# Redesigning an antibody Fv against the TrpR-like protein YerC/YecD

The target is the TrpR-like protein YerC/YecD from the Terrabacteria group: MYQSRFKDVSIDKLFEAILLLENEEECYRFFEDICTVSELKSLAQRLEVAKMLDQEKTYTDIATETGASTATISRVKKCLNYGADGYRLVLDKLQNINNRGVD

The starting Fv, numbered sequentially along each chain: VH: EVKLEESGGGLVQPGGSMKLSCAASGFTFSDYAMNWVRQSPEKGLEWVAEIRNKIKSNAIYYAESVKERFTILRDDSKSSVYLQMNSLRAEDTGIYYCSRFGLLTLLEDGFVFDVWGAGTTVTVSS VL: DIQMTQSPTSLSASVGETVTITCRTSENIDNELTWYQQKQGKSPQVLVYNANNLADGVPSRFSGSGSGTQYSLKINSLQPEDFGTYYCQHFGKDQWTFGGGTKLEIK

Folding the sequences together gives this model.
């Protein structure tokens, strides 16, 4: 079991709520209410940056494609290499869905 | 309660060999990249070697000054990291620290050497 | 490889004075800079991360600043326990670089 150093009861409750979401519509509804548009776009950008770093794209290509700053790309790379392995977990799951050819 | 403890230092002749050990406790050792950093009066702190966690395939990196002479190893079952040093030179003299590289705080993405051992002294002298 | 030049190499100051230590880099490092304090006979400890964020438990008389290629650590109202050596450090492109250190001695 992963043991977060930042575990907190209120954060646990947030994750319980997220785990109840069943489809893309419910995700849009919840995150539109809990996030600003800017916050949500920033999260999406970080995920795309992580995907491109995993594909071994250059910082120049990533900045051009995603609009992310060099600072953002560097920080995402540090999380990929030294973080909680959350990007690795999600990217592997997304790749498995695509490889199965099932939608 | 997080702790790193180095051992294995001492006096060695130029061209000799020595193996350093670092025992970890108080955290899930297998989740972290581990590093050796050395310190001398002439150069101050100098990064030596890194071995990444298992999910990163235990990837290994060396400073150019020690490449092909030093070998970093880890044993997650013993929560330990090692540094095998061969062909030692006078400039390898110093205090060798074992250190954990990781996230200090969630909010600011602060990746630092957040835990250090007390160090073990290596003296390379004729 | 990124070069890091730390100045001064040594500094003497009295209790209550304000001191500033600088770290210059050979290229822009986008605030990816850490300051460590090493008290005599001890291992290094984090003071400031990402150029200007204080680590937990660090007194507010410490502050980090700078951008691009030039960074500073400032200590207001110097205390006896601030004696030691200070290092700047950068990590980027899988390389760790330390500055040469600044030895701070209290008069």

Every structure and binding outcome described here comes from computation, and none has been measured.

1. The first variant combines VH R52N, I55P and F111L. VH Arg52 lies against target Asn81 and hydrogen-bonds to Tyr82, VH Ile55 touches target Asp85 and Arg88, and VH Phe111 covers target Lys78, Cys79, Tyr82 and Gly83. Predicted affinity increases, and this variant becomes the parent. In a shifted pose, VH Asn52 hydrogen-bonds to the target Asn81 backbone, Pro55 rests on target Asp85, and Leu111 on target Lys78 and Tyr82. VH Lys56 gains a hydrogen bond to the target Gly83 backbone. Together, the smaller side chains may let the loops settle more snugly.

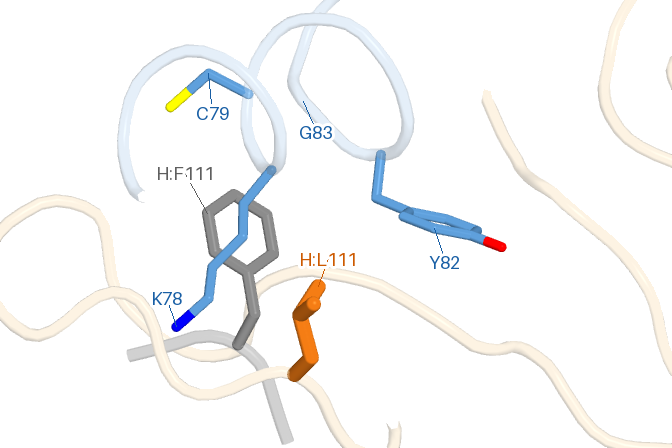
VH F111L, with the old side chain gray, the new one orange, and target Lys78, Cys79, Tyr82 and Gly83 blue. These views use one predicted model apiece and draw its polar contacts as dashes; some don't hold up in repeat predictions, and the text doesn't count them.

2. VH L103M, L104D and L111D alter CDR-H3. VH Leu103 touches target Cys79 and hydrogen-bonds through its backbone to target Arg5, Leu104 grazes target Arg5 and Phe6, and Leu111 contacts target Lys78 and Tyr82. The set is predicted to weaken binding. VH Asp111 forms a salt bridge with target Lys78, but the pose moves and VH Asn53 and Pro55 lose target Asp85. The new charge pairing apparently cannot repay those losses.

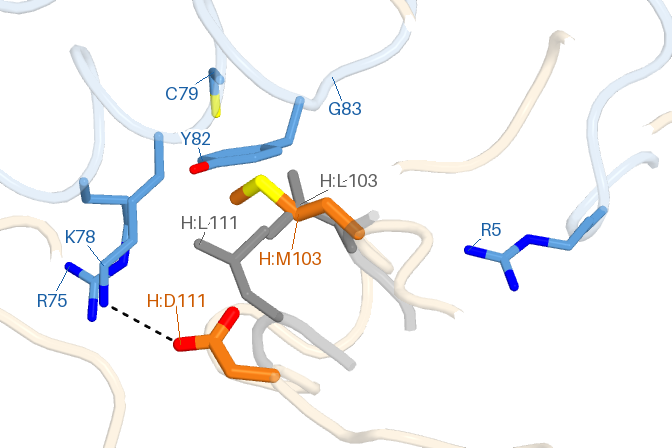
VH L103M and L111D near target Arg5, Lys78, Cys79 and Tyr82.

3. VH L103A and T105L replace the leucine that contacts target Arg5 and Cys79 and a threonine that brushes target Phe6. By the model, this variant is far less likely to bind. No reliable pose emerges, so lost leucine packing and crowding at VH position 105 remain only possible causes.

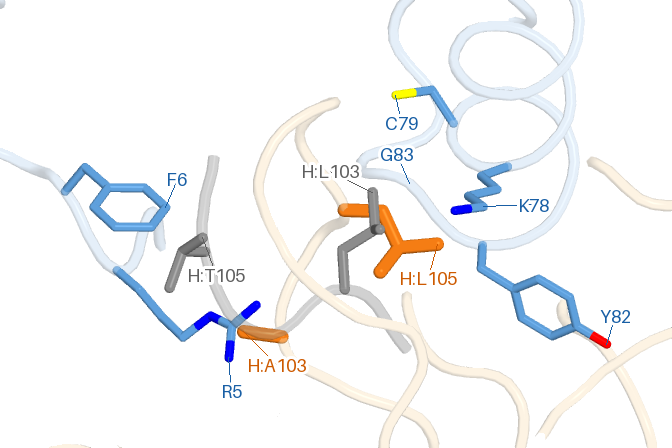
VH L103A and T105L laid onto the parent's pose, near target Arg5, Phe6 and Cys79.

4. VH N53S shortens a CDR-H2 side chain that hydrogen-bonds to target Asp85. Predicted affinity decreases. The serine makes no consistent contact, and VH Asp31 loses target Tyr2. Serine can donate a hydrogen bond, but it is probably too short to reach this carboxylate.

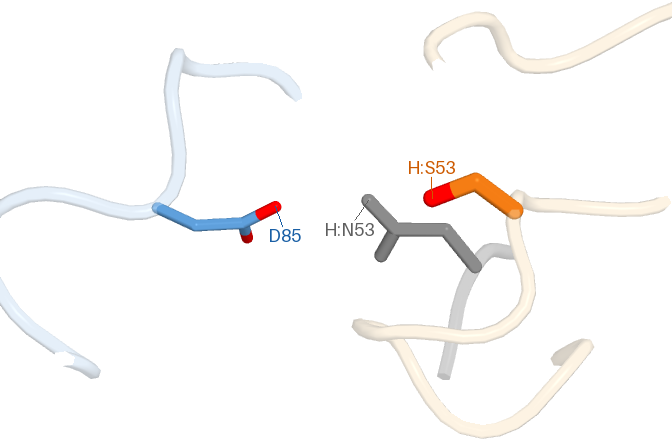
VH N53S beside target Asp85.

5. VH K56L, L106M and D114N come together. VH Lys56 forms a salt bridge with target Asp85 and contacts Asn81, Tyr82 and Gly83. VH Leu106 touches target Phe6, and VH Asp114 pairs with target Arg5. The replacements are predicted to destabilize the complex greatly, and the Fv cannot be placed with confidence. Removing the charged partners of target Asp85 and Arg5 is a plausible cause, though no replacement is isolated.

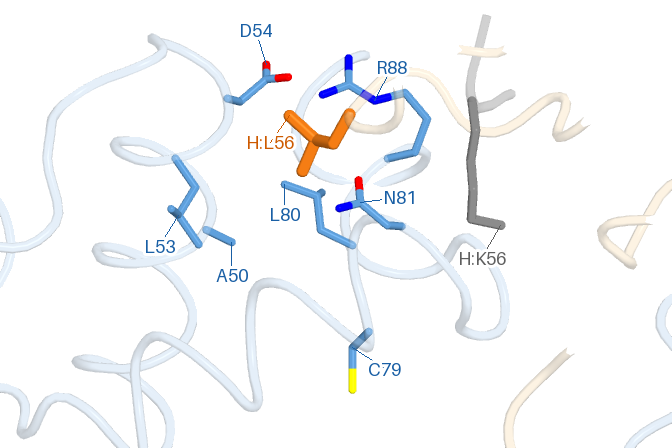
VH K56L laid onto the parent's pose, near target Leu80, Asn81 and Arg88.

6. VH E50L and K56H replace a glutamate that touches and hydrogen-bonds to target Tyr82 and the lysine paired with target Asp85. The model rates this variant less likely to bind. VH Leu50 retains only the packing, while VH His56 hydrogen-bonds to target Asp85 and the backbones of Leu80 and Asn81. These bonds may be a poor exchange for the salt bridge and the bond to the tyrosine.

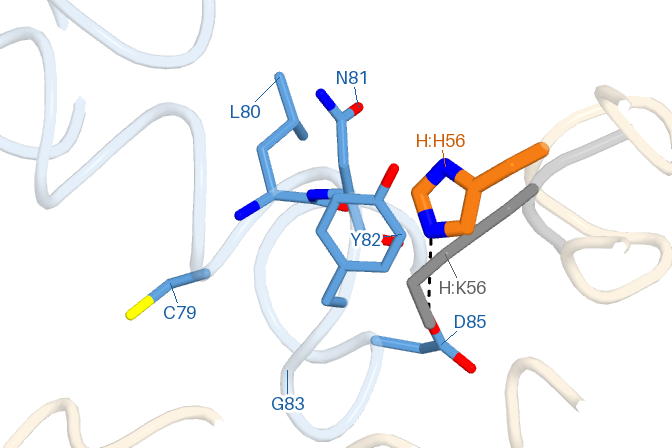
VH K56H with target Leu80, Asn81, Tyr82 and Asp85.

7. VH P55L replaces the proline resting on target Asp85. Binding is predicted to weaken. The leucine also reaches target Arg88, and VH Leu103 trades target Cys79 for Tyr2, Gly83 and Ala84. The contacts do not readily explain the decline, but proline's rigidity may help shape CDR-H2.

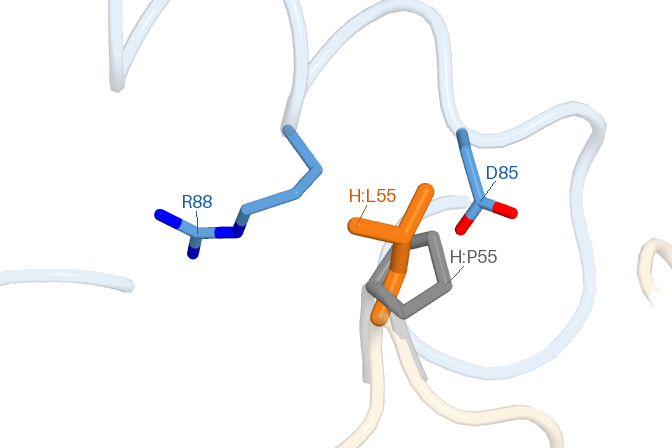
VH P55L beside target Asp85 and Arg88.

8. VH L111F restores the starting residue where leucine touches target Lys78 and Tyr82. Predicted affinity decreases. The ring keeps those contacts and adds target Cys79, which VH Leu103 loses. This reversal isolates a preference for leucine in this parent, perhaps because it leaves room for the rest of the loop.

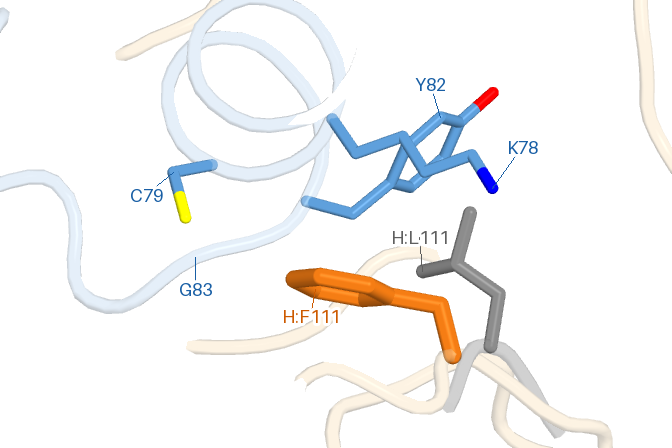
VH L111F against target Lys78, Cys79, Tyr82 and Gly83.

9. VH T28S and E50W change a threonine that skims target Met1 and Gln3 and the glutamate bonded to target Tyr82. The pair is predicted to destabilize the complex. The tryptophan touches target Tyr82 without a hydrogen bond, VH Ala33 loses that tyrosine, and VH Leu111 loses target Lys78. As in variant 6, losing the glutamate's bond may matter, but neither variant tests it alone.

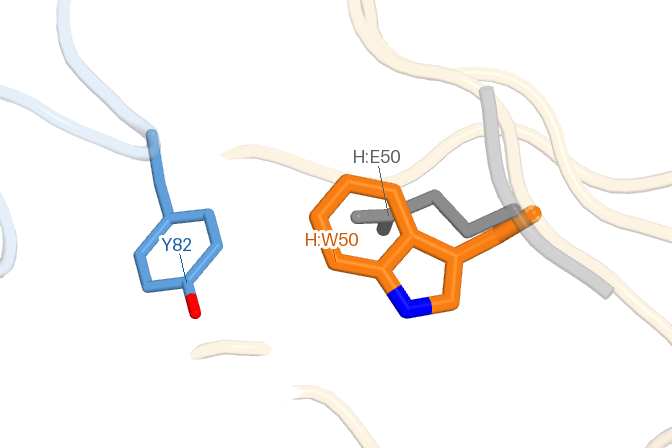
VH E50W beside target Tyr82.

10. VH G102L adds a side chain where glycine only grazes target Tyr82. It is predicted to strengthen binding, and the variant becomes the parent. The new leucine makes little contact itself. However, VH Leu103 gives up its bond to target Arg5, meets target Lys78 and forms a backbone-to-backbone hydrogen bond with target Tyr82. The benefit seems indirect, possibly arising from a less flexible loop.

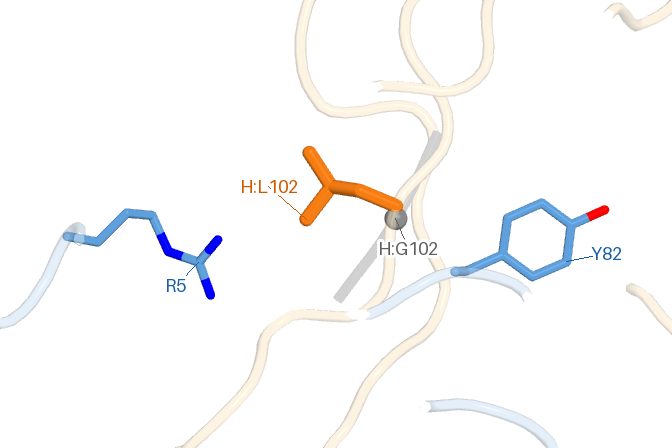
VH G102L near target Arg5 and Tyr82.

11. VH L104P replaces a leucine in glancing contact with target Arg5. Predicted affinity decreases sharply, and no dependable pose is found. Because so little contact is at stake, proline's restriction of the backbone is the likelier cause.

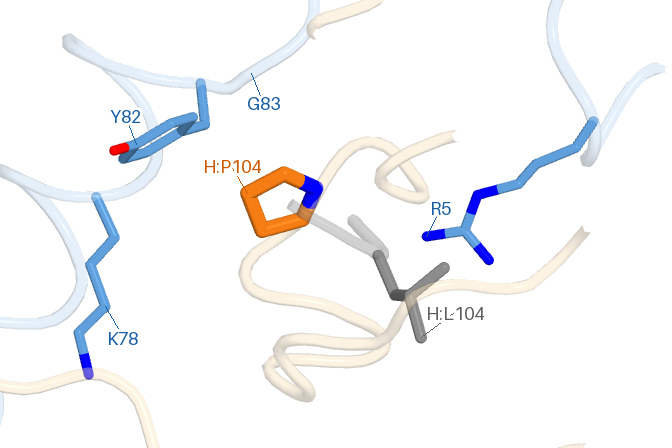
VH L104P with target Arg5, Lys78, Tyr82 and Gly83.

12. VH L104P is now paired with VL E32D. The leucine brushes target Arg5, and the glutamate forms a salt bridge with target Lys78. This variant is much less likely to bind than the parent, by the model. VL Asp32 keeps the bridge, and VH Pro104 meets target Tyr82 and Gly83. Yet VH Ala33 loses target Tyr82 and VH Leu103 loses target Lys78 and Cys79, suggesting a loop that fits poorly.

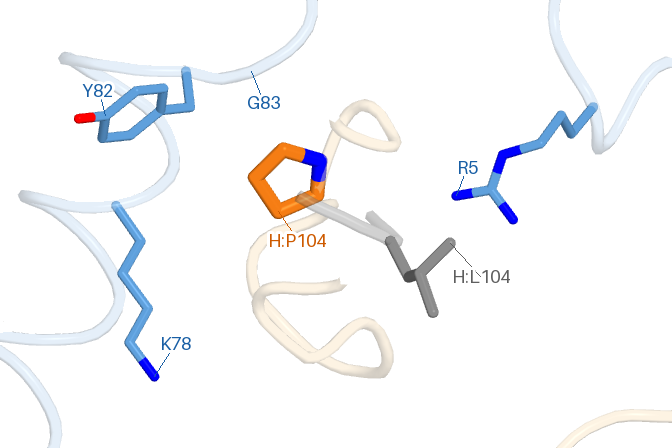
VH L104P near target Arg5, Lys78, Tyr82 and Gly83.

13. VH F101L and L104P replace a phenylalanine lying against target Tyr82 and the same leucine near target Arg5. The combination is predicted to stabilize the complex and becomes the parent. VH Leu101 still touches target Tyr82, while VH Pro104 covers target Lys78, Tyr82 and Gly83. VH Leu103 leaves this patch, VH Leu102 settles on target Arg5, and VH Thr28 hydrogen-bonds to target Gln3. Comparison with variant 11 shows that F101L makes the difference when the proline is present, perhaps by giving the stiffened loop room. Its effect alone is untested.

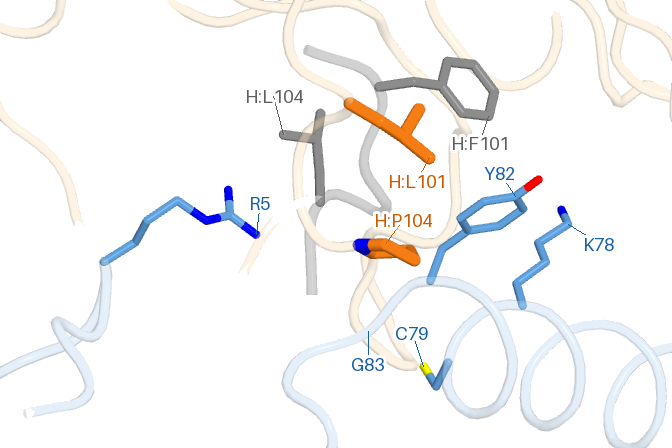
VH F101L and L104P with target Arg5, Lys78, Tyr82 and Gly83.

14. VH L111E puts a charge where leucine contacts target Lys78 and Tyr82. Binding is predicted to weaken greatly, leaving no trustworthy pose. A nearby lysine does not guarantee that an acid will fit: the leucine probably covers the lysine's hydrocarbon stem and the tyrosine ring, where burying a carboxylate is costly.

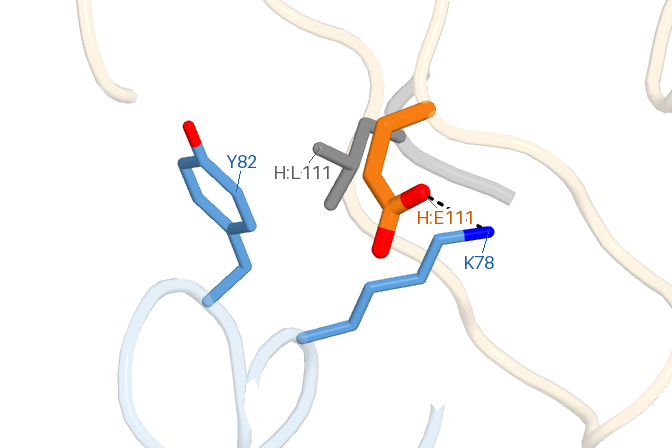
VH L111E beside target Lys78 and Tyr82.

15. VH N52D, N53Q and L102F are combined. VH Asn52 hydrogen-bonds to the target Asn81 backbone and VH Asn53 to target Asp85, while VH Leu102 touches target Arg5. A large decrease in predicted affinity follows. The pose shifts, VH Asp52 retains only faint contact, and VH Gln53 bonds to the target Tyr82 backbone. VH Phe102 stays on target Arg5, but VH Pro55 loses target Asp85. Disruption of the CDR-H2 polar network may be responsible.

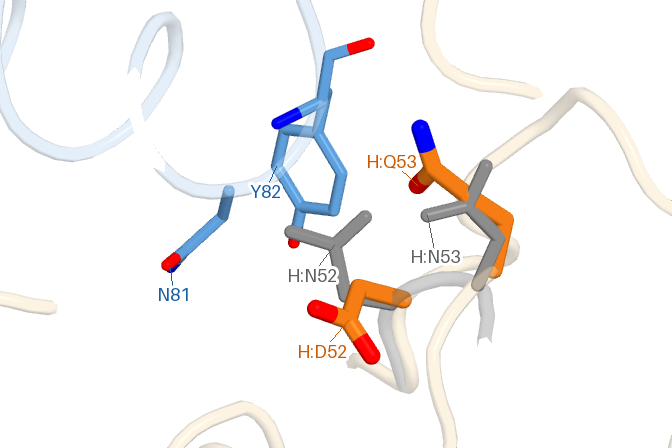
VH N52D and N53Q near target Asn81 and Tyr82, with the parent laid onto the new pose.

16. VH D109L removes an aspartate that lies against target Arg75 and Lys78 and forms salt bridges with them. The model finds the variant less likely to bind. The leucine merely skims target Arg5 and Phe6, and VH Pro104 loses target Lys78. The negative charge probably anchors the loop to this basic stretch of helix.

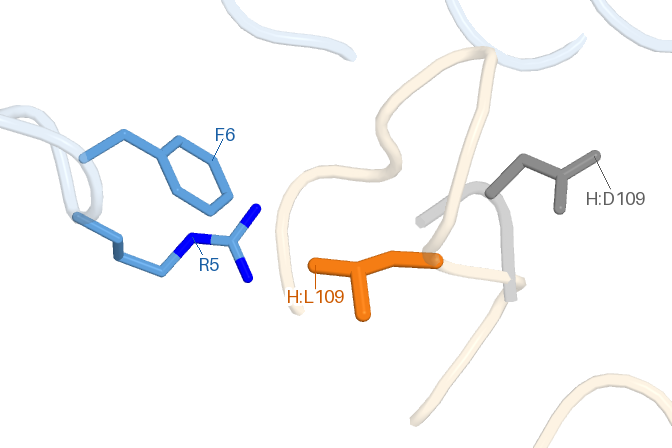
VH D109L near target Arg5 and Phe6, with the parent laid onto the new pose.

17. VH T28A and L101V trim the threonine bonded to target Gln3 and the leucine touching target Tyr82. Predicted affinity is essentially unchanged, and the parent is retained. VH Val101 still reaches the tyrosine, VH Ala28 has no lasting contact, and VH Asp109 loses its backbone hydrogen bond to target Lys78. The lost bonds appear dispensable, unless the replacements offset each other.

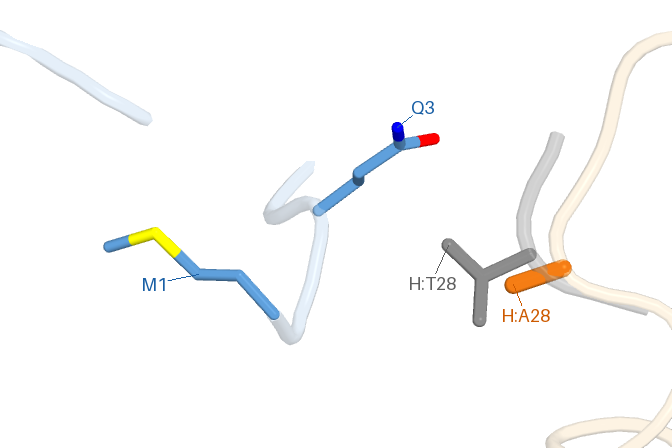
VH T28A near target Met1 and Gln3.

18. VH D31N and P55R replace an aspartate that touches target Tyr2 close to the like-charged target Asp85, and the proline resting on that same Asp85. The pair is predicted to destabilize the complex severely. VH Arg55 gains a salt bridge with target Asp85, but VH Asn31 scarcely reaches target Tyr2 and VH Thr28 loses its bond to target Gln3. These contacts do not explain so large a decline, although losing proline's rigidity may contribute, as in variant 7.

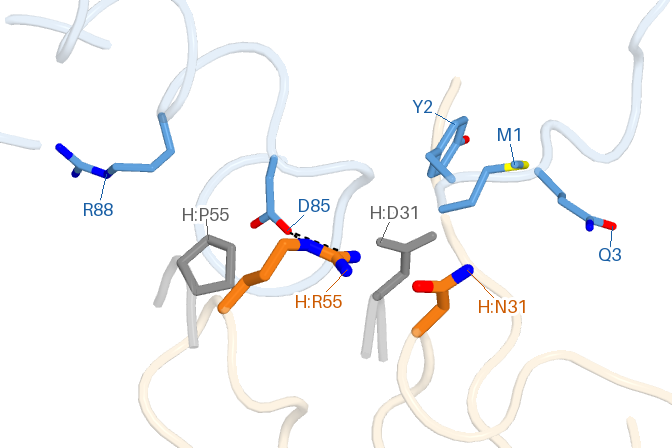
VH D31N and P55R with target Tyr2, Gln3, Asp85 and Arg88.

The best design overall is variant 13: VH: EVKLEESGGGLVQPGGSMKLSCAASGFTFSDYAMNWVRQSPEKGLEWVAEINNKPKSNAIYYAESVKERFTILRDDSKSSVYLQMNSLRAEDTGIYYCSRLLLPTLLEDGLVFDVWGAGTTVTVSS VL: DIQMTQSPTSLSASVGETVTITCRTSENIDNELTWYQQKQGKSPQVLVYNANNLADGVPSRFSGSGSGTQYSLKINSLQPEDFGTYYCQHFGKDQWTFGGGTKLEIK

It carries VH R52N, I55P, F101L, G102L, L104P and F111L, with VL unchanged. By the model, it is far more likely to bind than the starting Fv, although its interface is predicted with only moderate confidence.

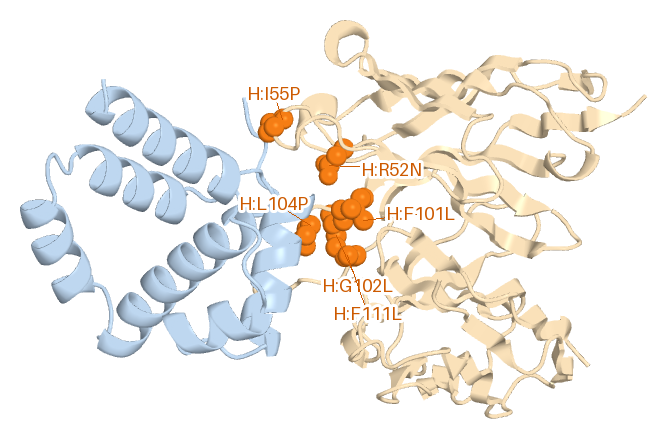
The final complex, with the target pale blue, the Fv pale orange and side chains that differ from the start as orange spheres.

The predictions favor a binder that surrounds target Tyr82 with compact nonpolar side chains. VH Ala33, Leu101, Pro104 and Leu111 fill this role, joined by the ring of VL Phe91 and a hydrogen bond from VH Glu50. Loop shape also appears important: leucine is preferred to glycine at VH 102, proline is preferred to leucine at VH 55, and proline at VH 104 is favored only alongside leucine or valine at VH 101 among the combinations tried.

Around this center, the predictions favor complementary polar groups. VH Asn53 and Lys56 engage target Asp85, VH Asn52 bonds to the target Asn81 backbone, and acidic side chains meet the target's basic ones: VH Asp109 at Arg75 and Lys78, VL Glu32 at Lys78, and VH Glu108 at Arg5. The predictions disfavor an acid or phenylalanine at VH 111, a shorter side chain at VH 53, and leucine in place of the acid at VH 109. Combinations that remove VH Glu50 or Lys56 also fare poorly, and a new salt bridge is no assurance of higher predicted affinity when it comes at the expense of existing contacts.